The target was a bacterial tautomerase family protein: MPLVRISLRRGKSAQHIAAIRNSVYRAMVEAFNVPQNDRFILVHQHDTEEFDYDPNYLDVPRTDDLVIIQIACNNTRTIEQKKAFYQRTAELLSKEPGLRPQDVFINLLETGKENWSFGNGVAQYA

The starting antibody Fv (chains H: and L:, each numbered sequentially; target residues carry no prefix) was: VH: QVQLQQSGPELVRPGASVKMSCKASGYTFTSGYMHWVKQRPGQALEWIGMIYPGKGSTTLNQKFRGKATLNVDKSSNTAYMQLSSLTSEDSAVYYCARTEGLKIYWGQGTTLTVSS VL: DIQMTQSPASLSASVGETVTITCRASENILFLLTWYQQKQGKSPQLLVYNANRLKEGVPSRFSGSGSGTQFSLKINSLQPEDFGGYFCQHDLKLPYTFGGGTKLEVK

Co-folded model of the target and the binder:
């Protein structure tokens, strides 16, 4: 169960945003074995003054096309699966919608099953 | 159509400085990186550095710190590179290159000859 | 800095032949490899990005392959306009570095 937050600059087309959502989801299916119909993806668009990034952190040059992808998920994946996910996400996004790999920023936020409530105030995984 | 027009060839003496230009057209100047690249005859290309006019950030290859200075003039869509304390090792063709998404566009090159 | 080792440095071939140029990175660069063509006295021209993606307008006789540290550019059925210089560049992190180049000459 991944909860995905995608942050980017405002001004992209609906097709651009859909391509990002679809590419991220496909990478999760392939590398993390996420089942179909387990899709929770929020897109946050920011004006210039609300989207502050370092253009060269760790010698990776970024542009205003930067996409920051945060995924909250259970701590059930290996480092190899995570590396495969990072690489595959960058590959898919470079095809659709055509992002530079350097503009793909990923952060995994791992948690335990007891930290979810999917409704009704119930911890369905605990 | 993206085009990069570089300034003409330069013949200069050792110890002098030179400033060359790269005028951009056919795109939004502030939306990408402008790179500078050195090519000596028979040698591999060397990345000098880049400037991102949209953020005003400049990054130089360590090898060129103290040698190269990169600037832009947004009003004329022109990037500049100044080379200082010239020696014969600085004789080369210098290219500007602009990246836009996954695409790259190259200027025609500026030949610099440092001769006593 | 990542070292890019390109081979061969020089290659002679005839029109209609197929050639392969290789590029090795000193560390894993994933798929982040670019190929350029450079004719004598001209600026570089993009051929392949992300290891295997052809730039629009590049003839399909060109193909890129590889990942990690080993990469190849293949030119099928050479045409007269294909003779010239070829070199690779990695896109993993700054500083960018280039292969030493391959000069493809007519036999």
């Amino acid at each position: 169960m991944p909860l995905v937050r995608i942050s980017l600059r405002r001004g992209k087309s609906a097709q651009h945003i859909a391509a990002i959502r679809n590419s991220v989801y496909r990478a999760m299916v392939e590398a993390f074995n996420v089942p179909q119909n387990d899709r929770f993806i929020l897109v946050h668009q920011h004006d210039t003054e609300e989207f502050d990034y370092d253009p060269n952190y760790l010698d990776v040059p970024r542009t205003d096309d930067l996409v920051i992808i945060q995924i909250a998920c259970n701590n059930t994946r290996t480092i190899e699966q995570k590396k495969a996910f990072y690489q595959r996400t960058a590959e898919l996004l470079s095809k659709e919608p055509g992002l530079r790999p350097q503009d793909v920023f990923i952060n995994l936020l791992e948690t335990g099953k007891e930290n979810w409530s999917f409704g009704n105030g119930v911890a369905q995984y605990a | 159509q993206v085009q990069l027009q570089q300034s003409g060839p330069e013949l200069v003496r050792p110890g002098a400085s030179v400033k060359m230009s790269c005028k951009a057209s056919g795109y939004t100047f502030t939306s990408g990186y402008m790179h500078w690249v050195k090519q000596r005859p028979g040698q591999a290309l060397e990345w000098i550095g880049m400037i991102y006019p949209g953020k005003g950030s400049t990054t130089l290859n360590q090898k060129f710190r103290g040698k190269a200075t990169l600037n832009v003039d947004k009003s004329s869509n022109t990037a500049y590179m100044q080379l200082s304390s010239l020696t014969s090792e600085d004789s080369a063709v210098y290219y500007c290159a602009r990246t836009e998404g996954l695409k790259i566009y190259w200027g025609q090159g500026t030949t610099l000859t440092v001769s006593s | 800095d990542i070292q890019m080792t390109q081979s061969p440095a020089s290659l002679s071939a005839s029109v209609g032949e197929t050639v392969t140029i290789t590029c090795r990175a000193s560390e894993n660069i994933l798929f982040l490899l670019t190929w350029y063509q450079q004719k004598q006295g001209k600026s570089p021209q993009l051929l392949v990005y992300n290891a295997n993606r052809l730039k629009e307008g590049v003839p399909s006789r060109f193909s890129g392959s590889g990942s990690g540290t080993q990469f190849s550019l293949k030119i099928n059925s050479l045409q007269p306009e294909d003779f010239g210089g070829y070199f690779c560049q990695h896109d993993l992190k700054l500083p960018y570095t280039f292969g030493g180049g391959t000069k493809l000459e007519v036999k």

Nothing was tested at the bench; all structures and effects on binding are a model's predictions.

The first design made the mutation H:G54->K in CDR-H2, where the glycine had no consistent contact with the target. It came out behind the starting design in the prediction. The lysine formed a salt bridge with D64 but also lay near the positive charge of R9, and H:Y52 exchanged its contact with T63 for contacts with Y53 and P55. Repulsion from R9 may have offset the new salt bridge.

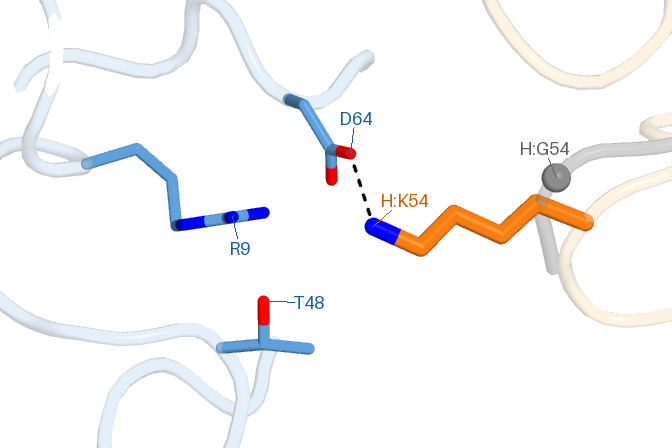
H:G54->K with R9, T48 and D64, showing the old residue in gray, the new side chain in orange and target residues in blue. Here and below, any dashes link polar atoms that lie close in one sampled model; a bond that most other predictions lack is treated as absent in the text.

L:K93->L replaced a CDR-L3 lysine that lay against D59. The prediction put this design far behind the start. The leucine touched V60 instead, and H:Y52 lost its contact with T63. Although the lysine had made no salt bridge, its positive charge probably suited the acidic D59 better than a hydrocarbon side chain did.

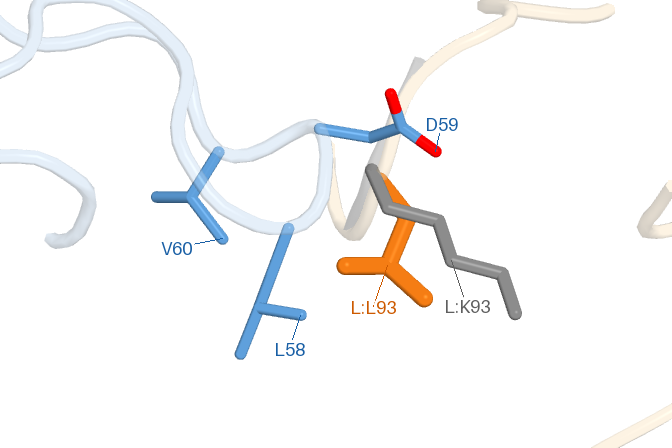
L:K93->L with target residues L58, D59 and V60.

In CDR-L1, L:L32->A shortened a leucine that rested on P101. This design came out far behind in the prediction. The model could not place the antibody reliably, so no new contacts could be assigned. Alanine was presumably too short to cover the nonpolar proline ring as leucine had.

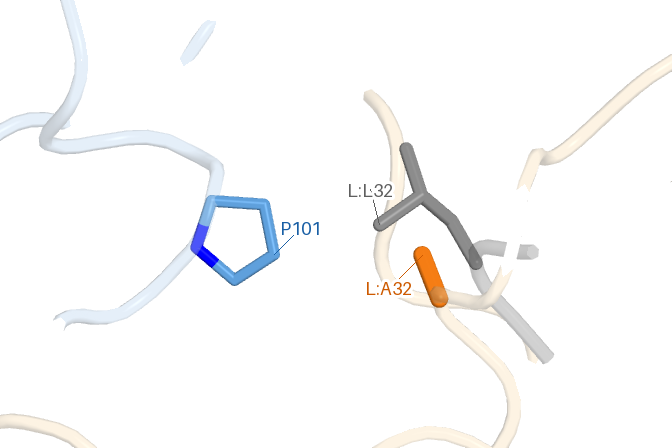
L:L32->A with target residue P101.

H:G101->I + L:N50->G + L:R53->A altered CDR-H3 and CDR-L2 together. H:G101 had grazed R100, L:N50 had lightly touched S94 and P101, and L:R53 had leaned on K95. In the prediction, the combination fell far behind the start. No dependable binding geometry emerged. Crowding by the isoleucine and loss of the CDR-L2 side chains were both plausible causes, but their effects could not be separated.

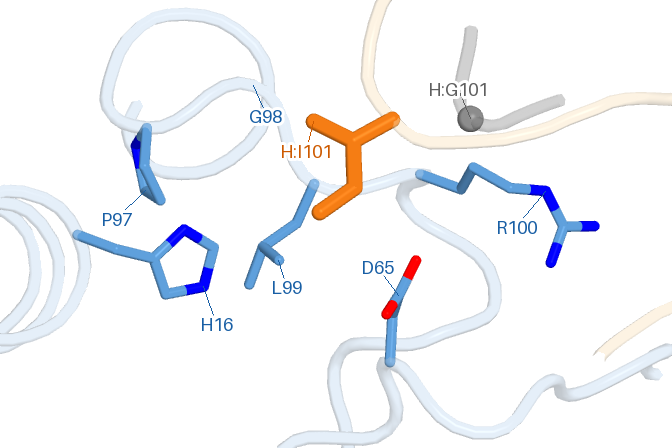
H:G101->I with target residues including P97, G98, L99 and R100.

L:F31->M changed a CDR-L1 phenylalanine that spanned the helical residues Q87, A90 and E91 and the loop residue P101. It came out far behind the start in the prediction, and the antibody's position on the target became uncertain. Methionine is also hydrophobic, which suggested that this surface called for the breadth and rigidity of the phenyl ring as well as its nonpolar character.

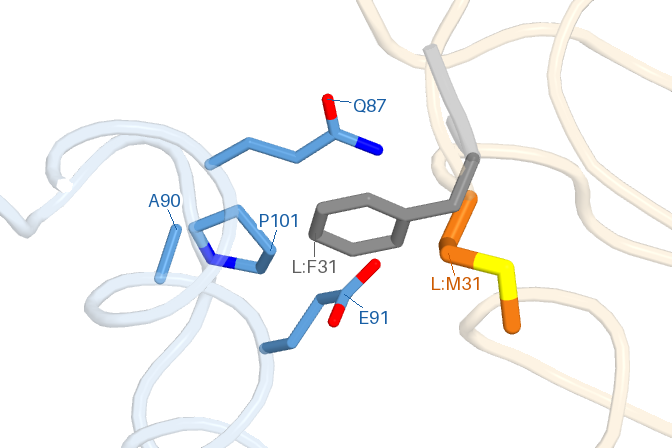
L:F31->M with target residues Q87, A90, E91 and P101.

H:Y33->L replaced a CDR-H1 tyrosine that hydrogen-bonded to the backbone of P55 and R62 and lay against P61, R62 and T63. This design came out ahead in the prediction and became the best design so far. The leucine kept only the contact with T63, so the contacts alone did not explain the gain. One possibility was that a smaller nonpolar side chain fitted this loop more easily, since buried hydrogen bonds do not always repay the cost of displacing water.

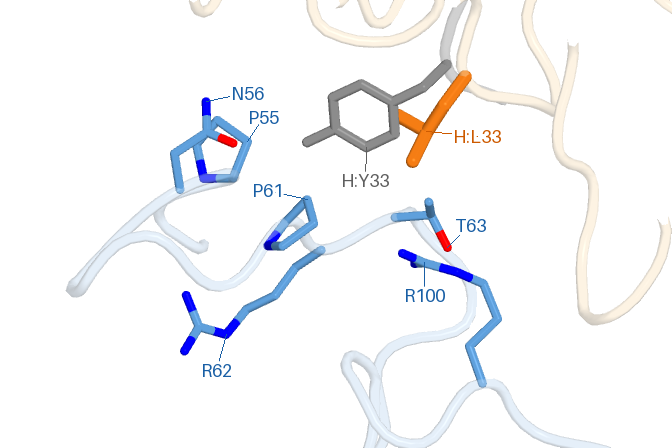
H:Y33->L with target residues including P55, P61, R62 and T63.

On that background, H:Y52->R + H:S57->I + H:L102->Y was tried. In CDR-H2, H:Y52 had touched T63 and hydrogen-bonded to the D64 backbone, and H:S57 had rested on P55; in CDR-H3, H:L102 had covered G98, L99 and R100. The prediction placed the result far behind the best design so far. The arginine hydrogen-bonded to N56 and the backbone of P55 and R62, while the isoleucine only brushed P55. The new tyrosine added a contact with P101 and a hydrogen bond to the L99 backbone. However, H:K55 lost its salt bridge with D52 and its hold on Y53. The rearranged CDR-H2 contacts may have cost more than the new bonds supplied, although no single mutation could be blamed.

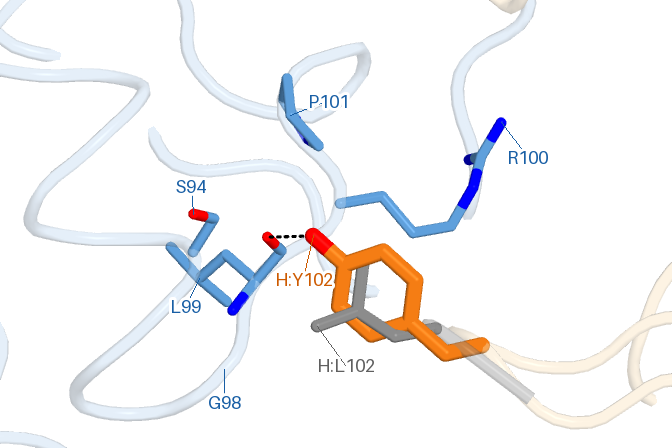
H:L102->Y with target residues S94, G98, L99, R100 and P101.

H:T99->E introduced an acidic side chain at a CDR-H3 position that had no persistent contact with the target. It came out ahead in the prediction and was carried forward with H:Y33->L. The glutamate formed a salt bridge with R100, and no other contact was lost. Its length and negative charge apparently let it engage an arginine that threonine could not reach.

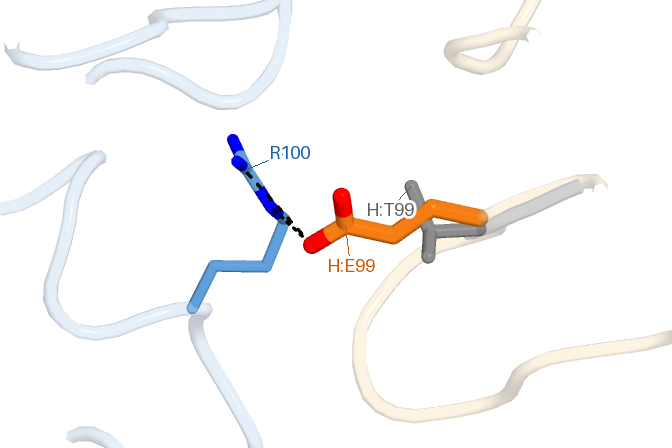
H:T99->E with target residue R100.

L:R53->N shortened the CDR-L2 arginine that leaned on the helical residue K95. The prediction was about level with the best design so far, and the mutation was not kept. The asparagine scarcely reached K95, and L:N50 lost a hydrogen bond to S94. Both interactions therefore seemed to contribute little, perhaps in part because the arginine's contact had brought two positive side chains together.

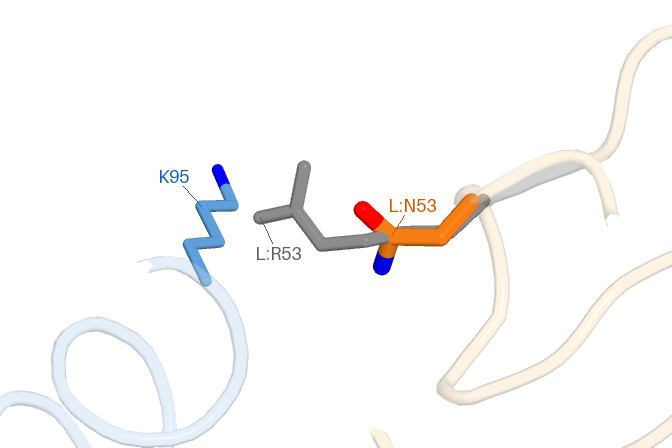
L:R53->N with target residue K95.

H:M50->L + H:L102->I + L:L92->Y changed hydrophobic residues in CDR-H2, CDR-H3 and CDR-L3. H:M50 had sat against P61, H:L102 had covered G98, L99 and R100, and L:L92 had just reached V60. This design came out behind in the prediction. Both heavy-chain replacements made only glancing contact with their former partners, and the tyrosine found no stable partner. H:K55 also lost its bonds to D52 and Y53, and L:L30 lost contact with Q87. The combination probably loosened the fit, since side chains of similar hydrophobicity can differ in reach and branching.

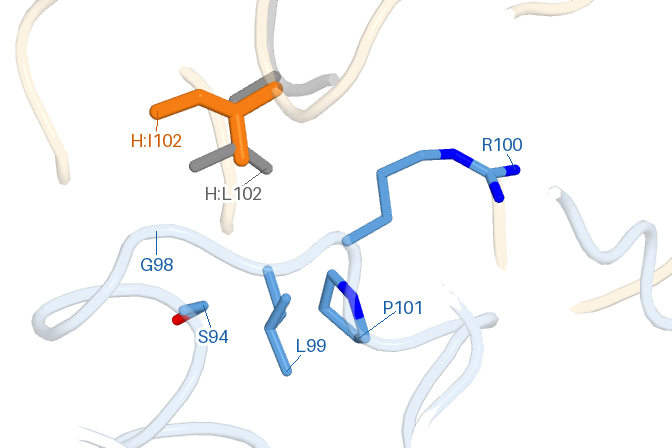
H:L102->I with target residues S94, G98, L99, R100 and P101.

H:T28->A altered a CDR-H1 threonine that made no regular contact with the target. The design came out neither ahead nor behind in the prediction, and threonine was retained. The alanine also stayed clear of the target, as expected for a position outside the interface.

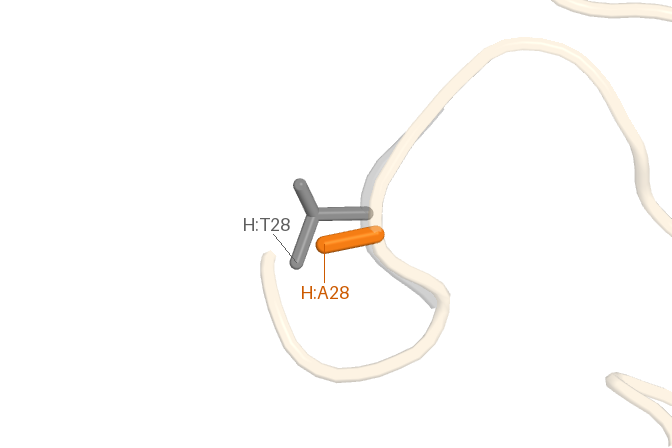
H:T28->A, with no target residue near enough to be shown.

H:L102->F placed an aromatic ring where the CDR-H3 leucine met G98, L99 and R100. In the prediction it came out behind the best design so far. The phenylalanine kept those contacts and extended to S94 and P101, while the hydrogen bond from L:N50 to S94 disappeared. The ring may have crowded a site better matched to leucine. The designs with tyrosine or isoleucine here were consistent with a preference for leucine's shape, though both had included other mutations.

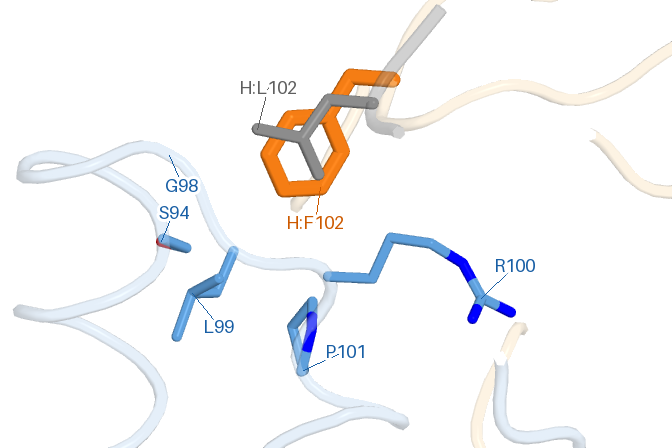
H:L102->F with target residues S94, G98, L99, R100 and P101.

H:G54->K was then made in the presence of H:L33 and H:E99, with the glycine still lacking a consistent target contact. This time the prediction was roughly even with the best design so far, and glycine stayed. The lysine again paired with D64 close to R9, and H:K55 lost its salt bridge with D52 and its hydrogen bond to the Y53 backbone. In neither background did the added salt bridge bring a predicted gain, plausibly because it came with repulsion and disturbed neighboring contacts.

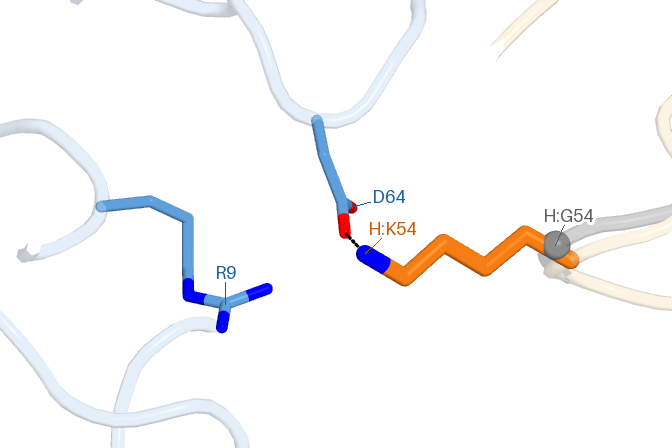
H:G54->K with target residues R9 and D64.

L:Y96->R replaced a CDR-L3 tyrosine that made light contact with P61, R100 and Q102. The predicted outcome was essentially unchanged, and the mutation was set aside. The arginine lay near the like charge of R100, and the hydrogen bonds from H:K55 to Y53 and from L:N50 to S94 were lost. These contacts did not explain why the change was tolerated.

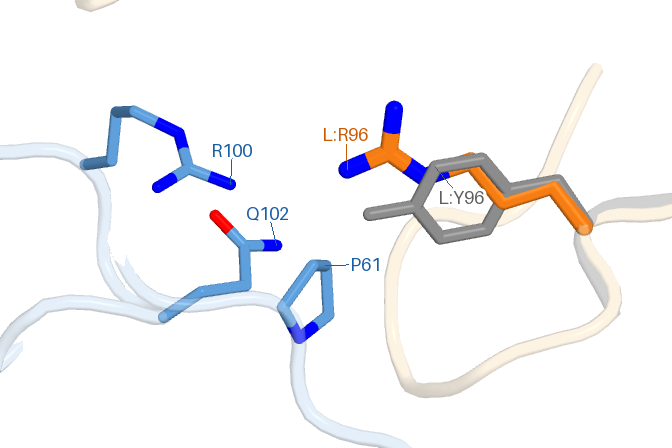
L:Y96->R with target residues P61, R100 and Q102.

H:S57->A removed the hydroxyl from the CDR-H2 serine resting on P55. This design came out level in the prediction and was not adopted. Alanine made the same contact, suggesting that a small side chain sufficed against the proline, with or without a polar group.

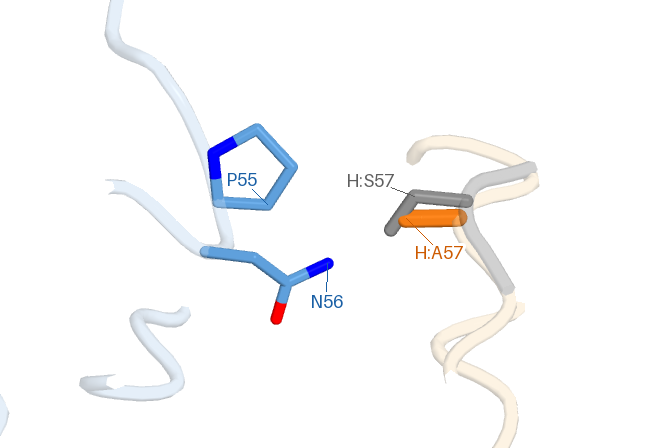
H:S57->A with target residues P55 and N56.

H:T58->I + L:L30->S + L:D91->T combined mutations in CDR-H2, CDR-L1 and CDR-L3. H:T58 had made no lasting target contact, L:L30 had lain against Q87, and L:D91 had hydrogen-bonded to Q102 through its own backbone. The prediction put this design ahead, and all three mutations passed into the best design so far. The isoleucine remained out of contact, the serine only grazed Q87, and the threonine preserved the backbone bond; H:L102 also gained a contact with S94. Removing an acidic group from the interface may have lowered the cost of shedding water, but the contacts gave no clear explanation and no mutation could be credited individually.

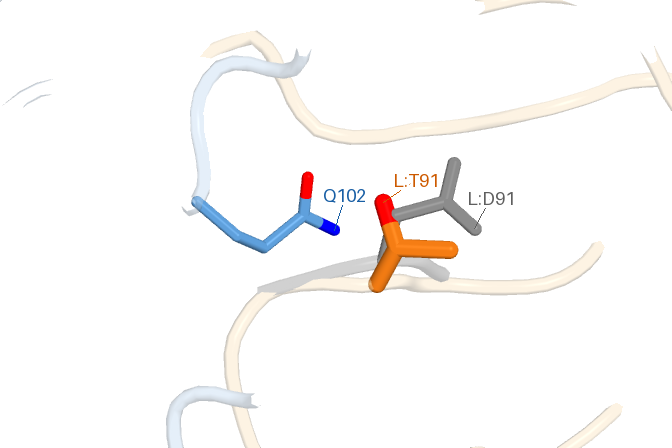
L:D91->T with target residue Q102.

H:E99->D + L:F31->Y + L:L32->S changed the glutamate paired with R100, the phenylalanine spanning Q87, A90, E91 and P101, and the leucine on P101. It came out far behind in the prediction. The antibody shifted on the target: the aspartate still formed a salt bridge with R100, but the tyrosine touched only Q87 and the serine had no stable contact. H:L102 lost L99, and L:T91 and L:Y96 lost their hydrogen bonds to Q102. Given the earlier single mutations at L:F31 and L:L32, disruption of the nonpolar patch around P101 was the likeliest cause, although the shorter acid may have contributed.

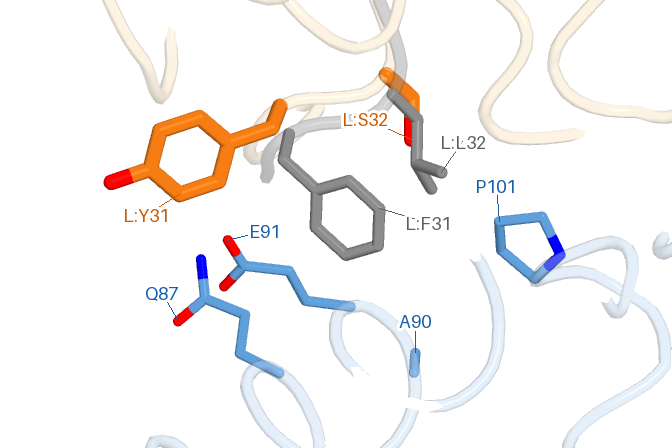
L:F31->Y + L:L32->S with target residues Q87, A90, E91 and P101.

The best design overall carried H:Y33->L + H:T58->I + H:T99->E + L:L30->S + L:D91->T. It came out far ahead of the start in the prediction, with a confidently modelled interface. Its sequence was: VH: QVQLQQSGPELVRPGASVKMSCKASGYTFTSGLMHWVKQRPGQALEWIGMIYPGKGSITLNQKFRGKATLNVDKSSNTAYMQLSSLTSEDSAVYYCAREEGLKIYWGQGTTLTVSS VL: DIQMTQSPASLSASVGETVTITCRASENISFLLTWYQQKQGKSPQLLVYNANRLKEGVPSRFSGSGSGTQFSLKINSLQPEDFGGYFCQHTLKLPYTFGGGTKLEVK

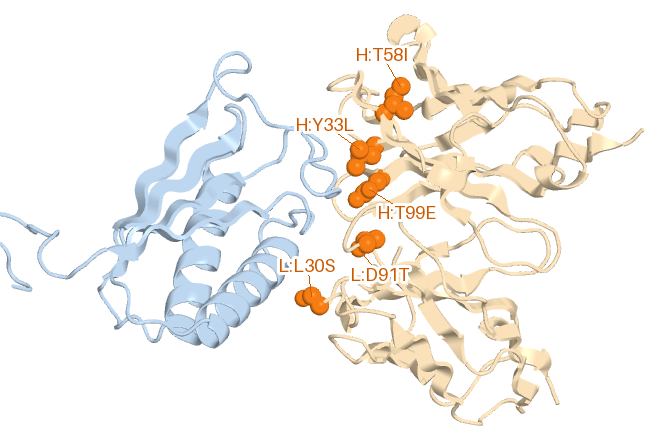
The final complex, with the target in pale blue, the antibody in pale orange and side chains that differ from the start as orange spheres.

Against this target, the predictions favored closely fitted hydrophobic side chains on the helical surface from Q87 to K95 and the loop that follows it: phenylalanine at L:31 and leucine at L:32 around P101, and leucine at H:102 against S94, G98 and L99. They also favored glutamate at H:99 to pair with R100, lysine over leucine at L:93 beside D59, and leucine over tyrosine at H:33 beside T63. Isoleucine at H:58, serine at L:30 and threonine at L:91 were supported only as a set.

The modelled interface also drew on H:M50 against P61, H:Y52 against T63 and D64, the salt bridge from H:K55 to D52, and hydrogen bonds from H:T59 to N56, from the L:L94 backbone to D59, and from L:T91 and L:Y96 to Q102, although the separate value of these contacts was not established. H:28, H:57 and L:53 tolerated the smaller residues tried singly. The predictions argued against shrinking or reshaping the L:F31 and L:L32 pair or putting an aromatic ring at H:102, and they gave no reward for added positive charge near R9 or R100. Overall, they favored matching shape and charge over simply adding contacts.